The target was coatomer subunit zeta from Tetraselmis sp. GSL018.

Target sequence: MEFGRIHCILLSTRSGQILVERFHDTLTNEAKSEIRAAMYSASTSVVQNLPEDSEHVFGYGDACIVYSPVADIILFLMGSGEYDELMLSSIIRVIKDALKATLKKSPSEAAVCEKYAKVCVTLDEVVNEGVLDMVDPELIRKAVKLKAPGDS

Starting minibinder: GVVLQRPYRNVEELKAEVGDDPNLYYYLINIIVPRERAERKLERLRRRFRELHPDEELLALKVYELSPDILTIQLSAARRRR

Here is the predicted structure of the unmutated complex.
């Protein structure tokens, strides 16, 4: 049975500083370091001219990695199986909308750092244990409000 | 073989060619692929787009050369705004 997974979600600055990372697999530290390096290397070649309406995809072993800018940061997703280029592109959109809904503004570096716990809960509502779960921004915002109420 | 075409630099260039409908959201996906796999990837992308996005419009699949061995497939599409 071909079973897809979302292996990794990562938010970074355009200079490569990691703001948030969610690995949904049991991976060695070496494997995680290789993934982080691949994401950084790919993004630095185009970072200055990445419009928000564009996604960029490259292969990583049997998986693919999709990345796209939002505000002053970069969102990365890694997936395999049914989580291919087109599915991950759709999920990037879901995550961008979810973060805008739960933060009530575009997810800049400043906003992500200020509301780190809310960002983590938001990502976990969208992707649960490597599987796409919640996609409706309003349902996500409501769920996050219940689980991280400090910013109501 | 695949036919090489100049990709859109951004969504604004796409809109200039295909029109700008305010009820649509336009987007670009740039997919790096080895040259020898490009034809198979194009076939798969068309099928997968139809499967995942039956209510969206696939506007173009352009192929651009990054190097002799590496191509970029640029998928451009439009979906209805929510």
């Amino acid at each position: 049975m071909e079973f897809g997974r979302i292996h990794c979600i990562l938010l970074s600055t355009r200079s490569g500083q990691i703001l948030v990372e969610r690995f949904h697999d049991t991976l060695t530290n070496e494997a995680k370091s290789e993934i982080r390096a691949a994401m950084y290397s790919a993004s630095t070649s185009v970072v200055q001219n990445l419009p928000e309406d564009s996604e960029h995809v490259f292969g990583y072993g049997d998986a693919c990695i999709v990345y796209s800018p939002v505000a002053d940061i970069i969102l990365f997703l890694m997936g395999s199986g049914e989580y291919d280029e087109l599915m991950l592109s759709s999920i990037i959109r879901v995550i961008k909308d979810a973060l805008k809904a739960t933060l009530k503004k575009s997810p800049s570096e400043a906003a992500v750092c200020e509301k780190y716990a809310k960002v983590c809960v938001t990502l976990d509502e969208v992707v649960n244990e490597g599987v796409l779960d919640m996609v409706d921004p309003e349902l996500i915002r409501k769920a996050v409000k219940l689980k991280a109420p400090g910013d109501s | 073989g695949v036919v090489l075409q100049r990709p859109y630099r951004n969504v604004e260039e796409l809109k200039a060619e295909v029109g700008d409908d305010p009820n649509l959201y336009y987007y670009l996906i740039n997919i790096i692929v080895p040259r020898e796999r490009a034809e198979r990837k194009l076939e798969r992308l068309r099928r997968r787009f139809r499967e995942l996005h039956p209510d969206e419009e696939l506007l173009a699949l352009k192929v651009y050369e990054l190097s002799p061995d590496i191509l970029t497939i640029q998928l451009s599409a439009a979906r209805r705004r929510r």

All structures and binding outcomes here are computed predictions, with no affinity measurements behind them.

## Step 1: N30D

With N30D, the binder was predicted to hold the target about as firmly, so the starting design remained the running best. Position 30, on the binder's first strand, made backbone hydrogen bonds with target E55 and V57. Aspartate kept this strand pairing, which may explain why losing another hydrogen bond to E55 and a contact with target H56 mattered little.

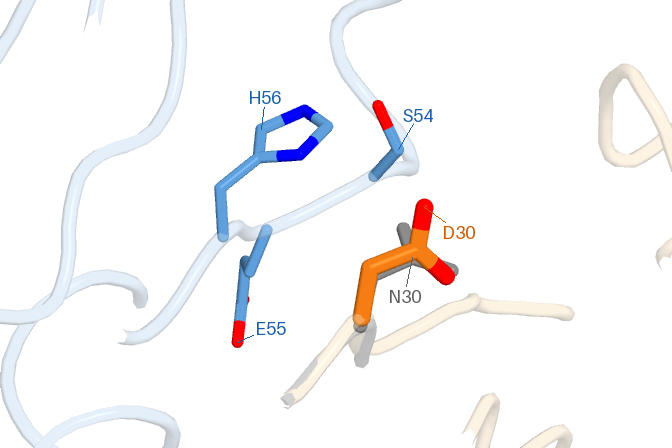
N30D beside target S54, E55 and H56, with the old side chain gray, the new one orange and target residues blue. These views use one predicted model apiece and draw its polar contacts as dashes; the text counts only contacts that most of the models share.

## Step 2: I29G and K41T

Together, I29G and K41T were predicted to be highly detrimental to binding and were dropped. Binder I29, on the first strand, had touched target S89, while K41, on the second helix, had formed a salt bridge with target E85. The variant could not be placed reliably on the target. Glycine can loosen a strand and threonine has no positive charge, so either could have been responsible.

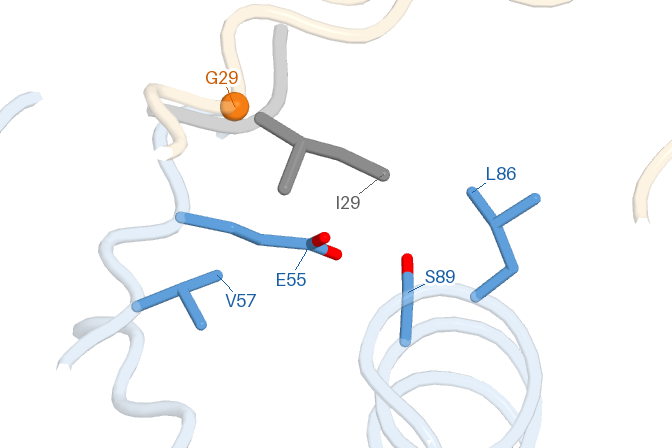
I29G with target E55, V57, L86 and S89.

## Step 3: L52F

My guess from the modelling was that L52F weakened binding severely, and it was discarded. Binder L52, on the second helix, had nestled against target L86 and M87. Phenylalanine only grazed target E82, and binder R48 lost its close fit against target D84 and L86. The rigid ring probably could not fit where leucine did.

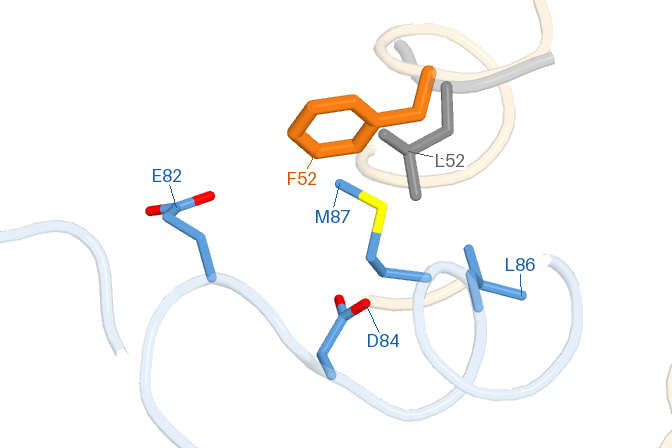
L52F with target E82, D84, L86 and M87.

## Step 4: Y25Q

The modelled interface after Y25Q was plausibly as stable as before, and tyrosine stayed. Binder Y25, on the first strand, had hydrogen bonded to target D53, whereas glutamine found no lasting partner. That bond apparently contributed little.

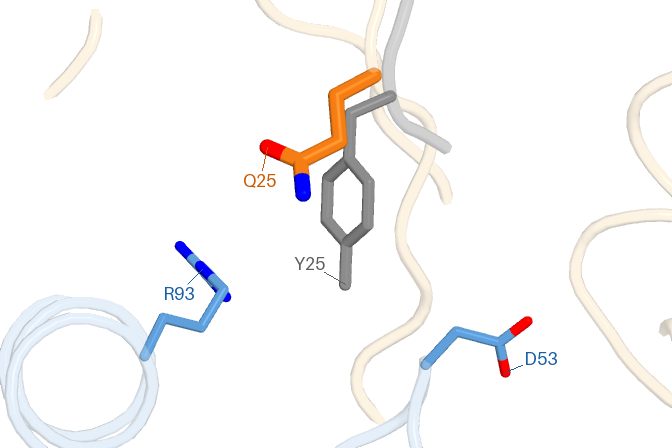
Y25Q with target D53 and R93.

## Step 5: I32E

With I32E, the binder was predicted to hold the target more firmly, and this became the running best. Position 32, further along the first strand, kept its backbone bond to target V57, and glutamate added a contact with target F58. Its methylene groups can lie against a ring while the charged tip stays in water, which may have suited this spot.

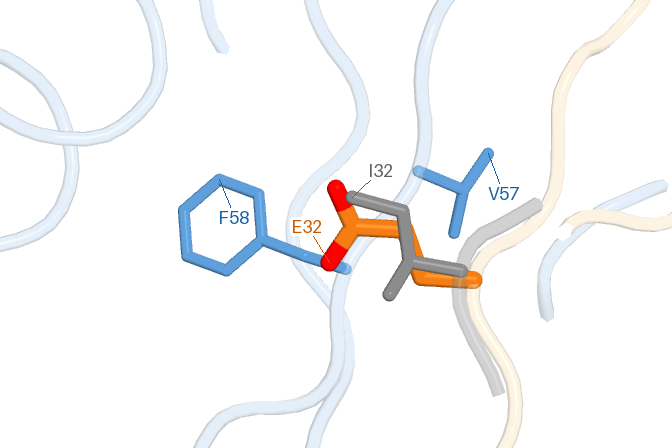
I32E with target V57 and F58.

## Step 6: N30D and H53F

The pair N30D and H53F was predicted to be beneficial for binding, and both joined I32E in the running best. Binder D30 kept the strand pairing and the contact with target H56. In the loop after the binder's second helix, H53 had hydrogen bonded to target S90; phenylalanine instead lay against target L86, S90 and R93. Binder Y27 also gained a hydrogen bond to R93.

A ring suits both a leucine and the flat face of an arginine. Since N30D had been neutral in step 1, it was tempting to credit H53F, but that change was never tried alone.

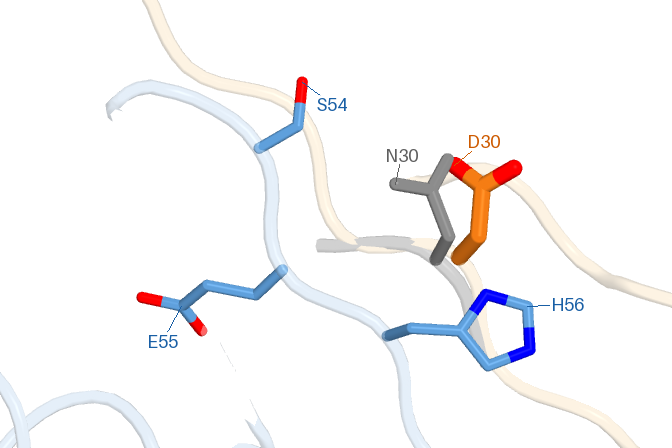
N30D with target S54, E55 and H56.

## Step 7: I29R

Going by the prediction, I29R weakened binding drastically, so isoleucine stayed. Binder I29 had rested against target E55 in the running best. Arginine added a salt bridge to E55 and a hydrogen bond to target S89, but brought its charge near target R93. Meanwhile, binder L28 lost its backbone bonds to target D53 and E55. The new side-chain bonds seemed a poor trade for that strand pairing.

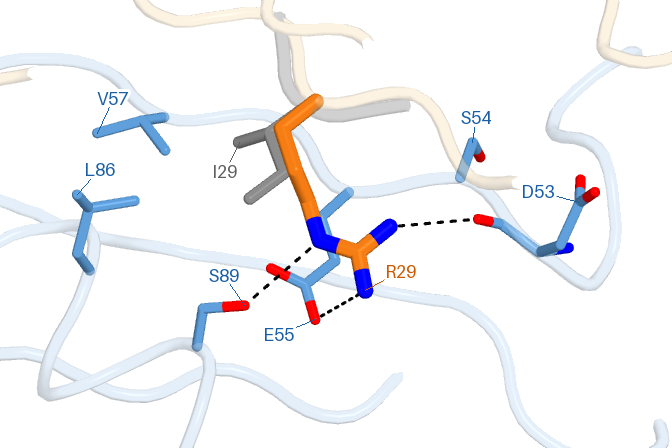
I29R with target D53, S54, E55, V57, L86 and S89.

## Step 8: D30K

After D30K, the computed interface was plausibly less stable, and the change was not kept. Lysine preserved the backbone bonds to target E55 and V57 and the contact with target H56. Only a contact elsewhere, between binder L75 and target L86, disappeared, so the local contacts did not explain the decline.

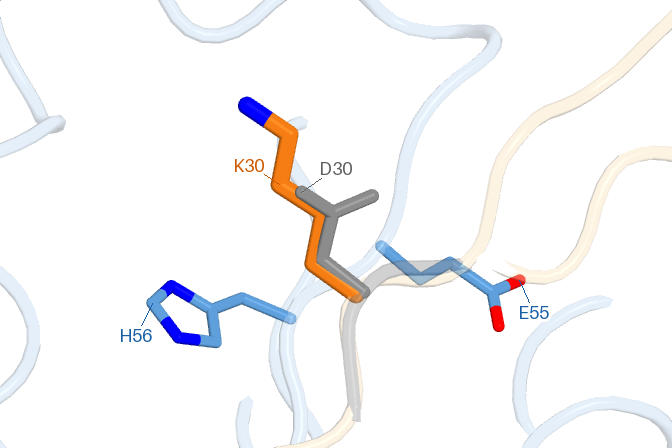
D30K with target E55 and H56.

## Step 9: F49T and E56N

With F49T and E56N, the modelled binder held the target far less firmly, and neither was retained. Binder F49, on the second helix, had covered target L86, which the smaller threonine hardly reached. Binder E56, in the following loop, had formed a salt bridge with target R93, while asparagine made no consistent contact. Binder Y27 and F53 also let go of R93. Hydrophobic cover and charge pairing vanished together, so their costs could not be separated.

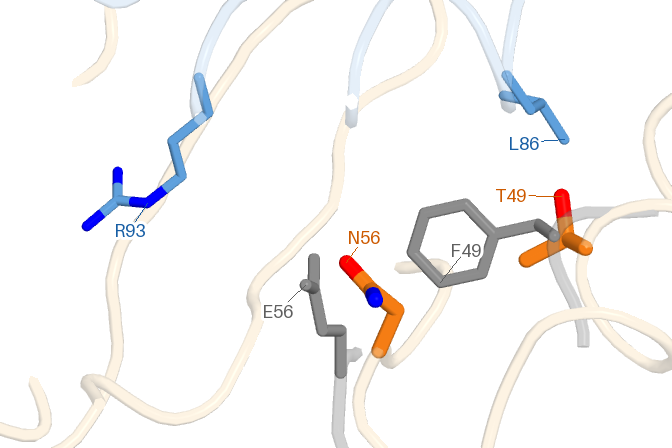
F49T and E56N with target L86 and R93.

## Step 10: F53R

Relative to the running best, F53R was predicted to be neutral for binding, and phenylalanine stayed. The binder traded the ring's contacts with target L86, S90 and R93 for hydrogen bonds to target S89 and S90. These perhaps offset the positive charge now close to R93. An aromatic residue was apparently not essential here.

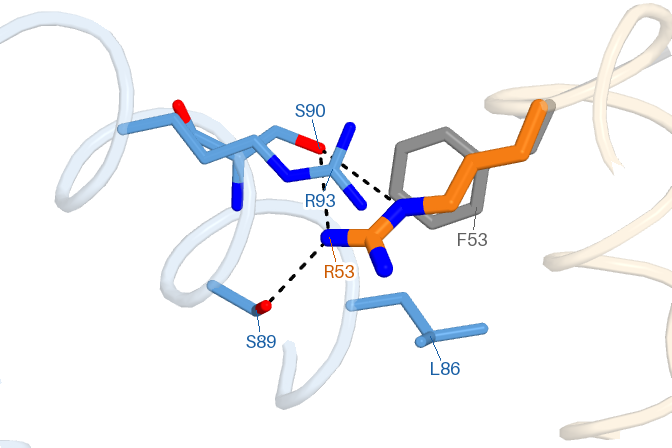
F53R with target L86, S89, S90 and R93.

## Step 11: E32K

My reading of the prediction was that E32K weakened binding, and it was set aside. In the running best, binder E32 also hydrogen bonded to target H56. Lysine kept the backbone bond to target V57 and the contact with target F58, but lost the H56 bond. A carboxylate can accept a hydrogen bond from histidine and a charged amine cannot, which may account for the difference.

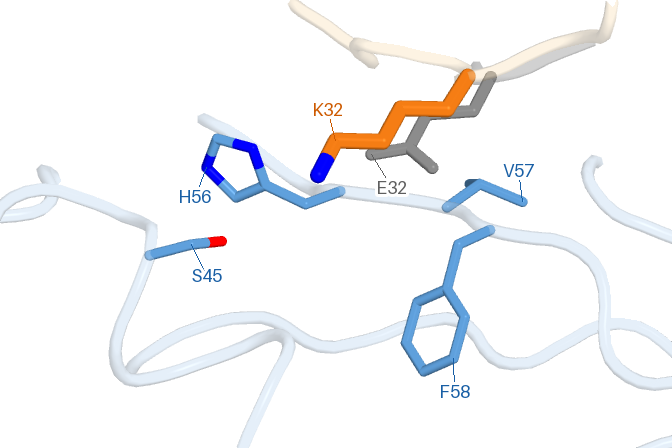
E32K with target S45, H56, V57 and F58.

## Step 12: L28N

The interface after L28N was predicted to be about as stable as before, leaving the running best unchanged. Both residues bonded to target D53 and E55 through the binder's backbone, so the side chain probably mattered little.

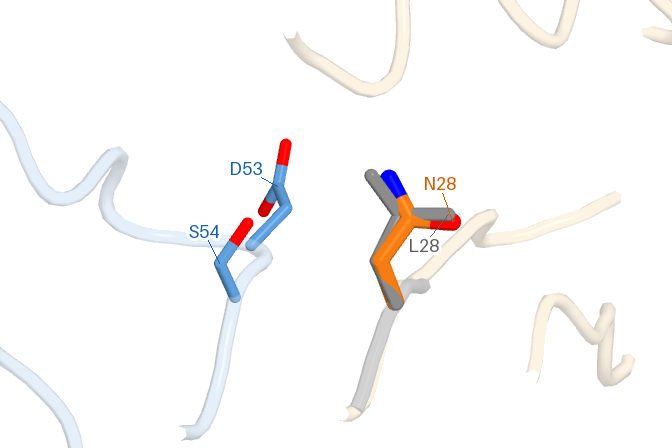
L28N with target D53 and S54.

## Step 13: R48K and R79D

With R48K and R79D, the binder was expected to hold the target less firmly, and both were dropped. Binder R48, on the second helix, had hydrogen bonded to the backbone of target E82, leaned on target D84 and L86, and formed a salt bridge with D84. Lysine kept only the salt bridge.

Binder R79, on the third strand, had lain against target R93 despite their like charges. Aspartate might have attracted R93, but it made no stable contact. Either loss could have contributed.

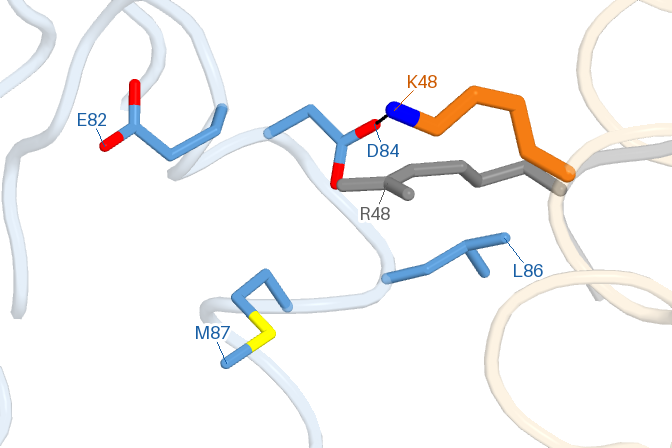
R48K with target E82, D84, L86 and M87.

## Step 14: I31M

In the modelling, I31M was likely neutral for binding and was not adopted. Methionine touched target V57 and E85 from the binder's first strand, just as isoleucine had. Either nonpolar side chain seemed able to fill the space.

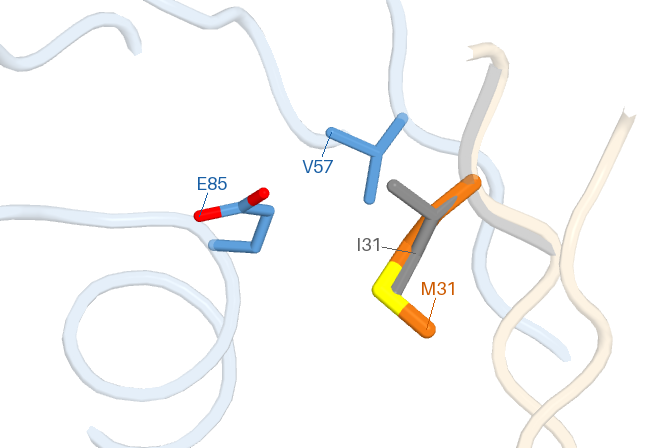
I31M with target V57 and E85.

## Step 15: R48Y and E56F

My guess from the prediction was that R48Y with E56F weakened binding greatly, and the pair was discarded. No dependable binding arrangement emerged. Neither aromatic residue could replace the original salt bridges, from binder R48 to target D84 and from binder E56 to target R93, though the blame could not be assigned to one change.

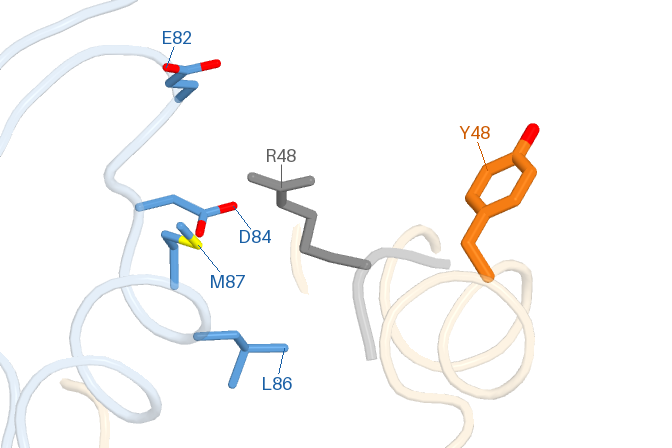
R48Y with target E82, D84, L86 and M87, with the variant laid onto the earlier design's pose.

## Step 16: L52W

The modelled interface after L52W was plausibly far less stable, so leucine stayed. The binder shifted, and position 52 left target L86 and M87 to touch target R22 and D124 and form a backbone hydrogen bond with target Y116. Binder R48 lost several contacts too. Like phenylalanine, tryptophan was probably too bulky for the original site.

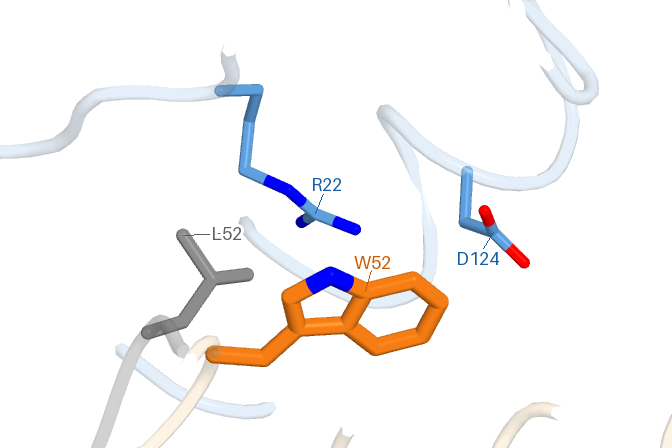
L52W with target R22 and D124, with the old binder laid onto the new pose.

## Step 17: L52D

With L52D, the binder was predicted to hold the target much less firmly, and the change was dropped. The binder sat differently, with aspartate contacting target R22 and lying near the like charge of target D124. Burying a carboxylate against target L86 and M87 would be costly. Together with the two aromatic variants, this suggested that the site needed both leucine's size and its nonpolar character.

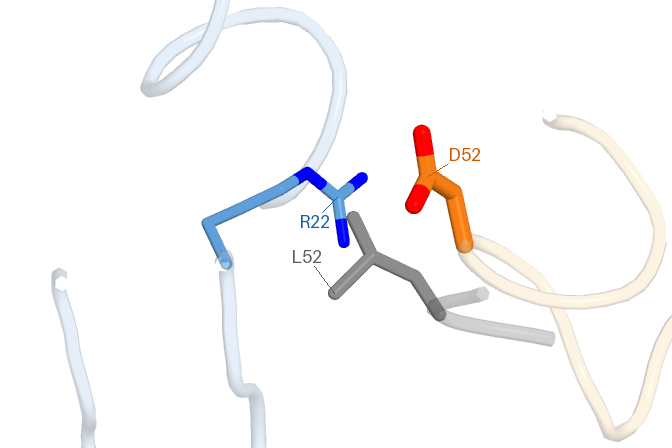
L52D with target R22, with the old binder laid onto the new pose.

## Step 18: R79K

R79K was predicted to be detrimental to binding and was not kept. Lysine lost arginine's contact with target R93, while binder Y27 lost its hydrogen bond to R93 and binder F53 its contact. The same losses had appeared with R79D in step 13. Arginines can stack their flat ends despite their charges, so R79 may have held R93 in place for these partners.

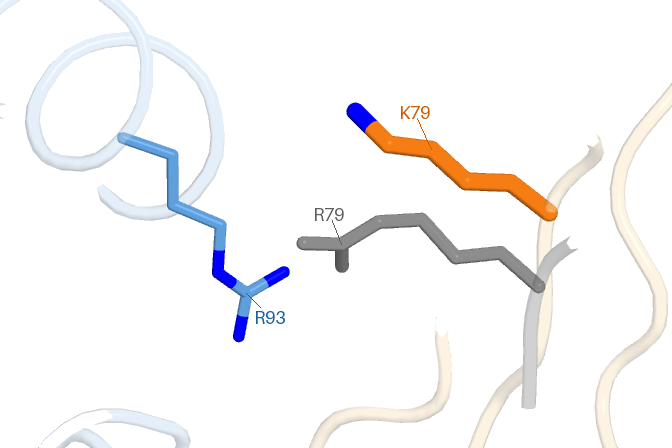
R79K with target R93.

## Step 19: E32L

Judging by the model, E32L weakened binding, and glutamate stayed. Leucine kept the backbone bond to target V57 and touched target F58, but could not hydrogen bond to target H56. As with lysine, reaching F58 was apparently not enough.

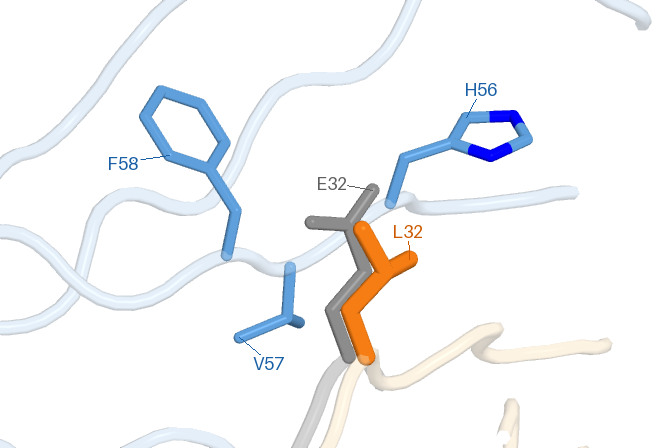
E32L with target H56, V57 and F58.

## The resulting design

The overall best came from step 6 and carried N30D, I32E and H53F. It was predicted to bind far better than the starting design, with a confidently modelled interface.

Final sequence: GVVLQRPYRNVEELKAEVGDDPNLYYYLIDIEVPRERAERKLERLRRRFRELFPDEELLALKVYELSPDILTIQLSAARRRR

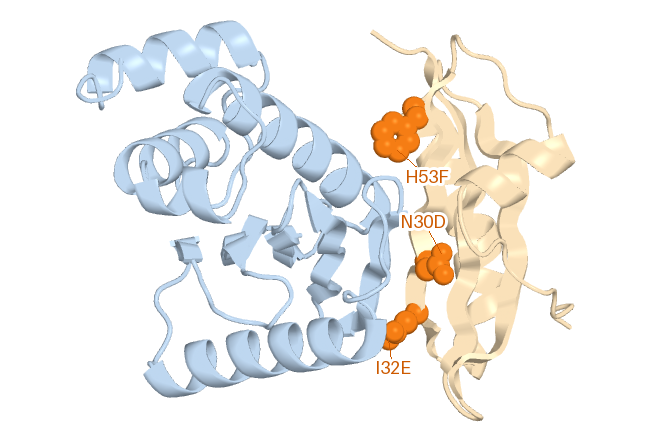
The whole final complex, with the target pale blue, the binder pale orange and the side chains that differ from the start as orange spheres.

## What the target wants

The predictions favored a binder strand, positions 28 to 32, paired through its backbone with target D53, E55 and V57. Glutamate did best at binder position 32, reaching target H56 and F58. Binder position 30 accepted asparagine or aspartate, 31 accepted isoleucine or methionine, and 25 and 28 tolerated polar replacements. Isoleucine was the best residue tried at 29.

They also favored nonpolar cover for target L86 and M87, with binder L45, F49, L52 and L75 gathered around L86. Leucine at 52 was the clearest requirement. Nearby, binder K41, R44 and R48 paired with target D84 and E85. Target R93 was met by binder Y27, F53, E56 and R79, although arginine served about as well at 53. The support for K41, R48, F49 and E56 came only from paired changes.

The predictions argued against aromatic or acidic residues at binder position 52, arginine at 29, lysine at 30, 32 or 79, and leucine at 32. Above all, they disfavored changes that broke the strand pairing or pulled the binder's helix off target L86, even when new contacts appeared in return.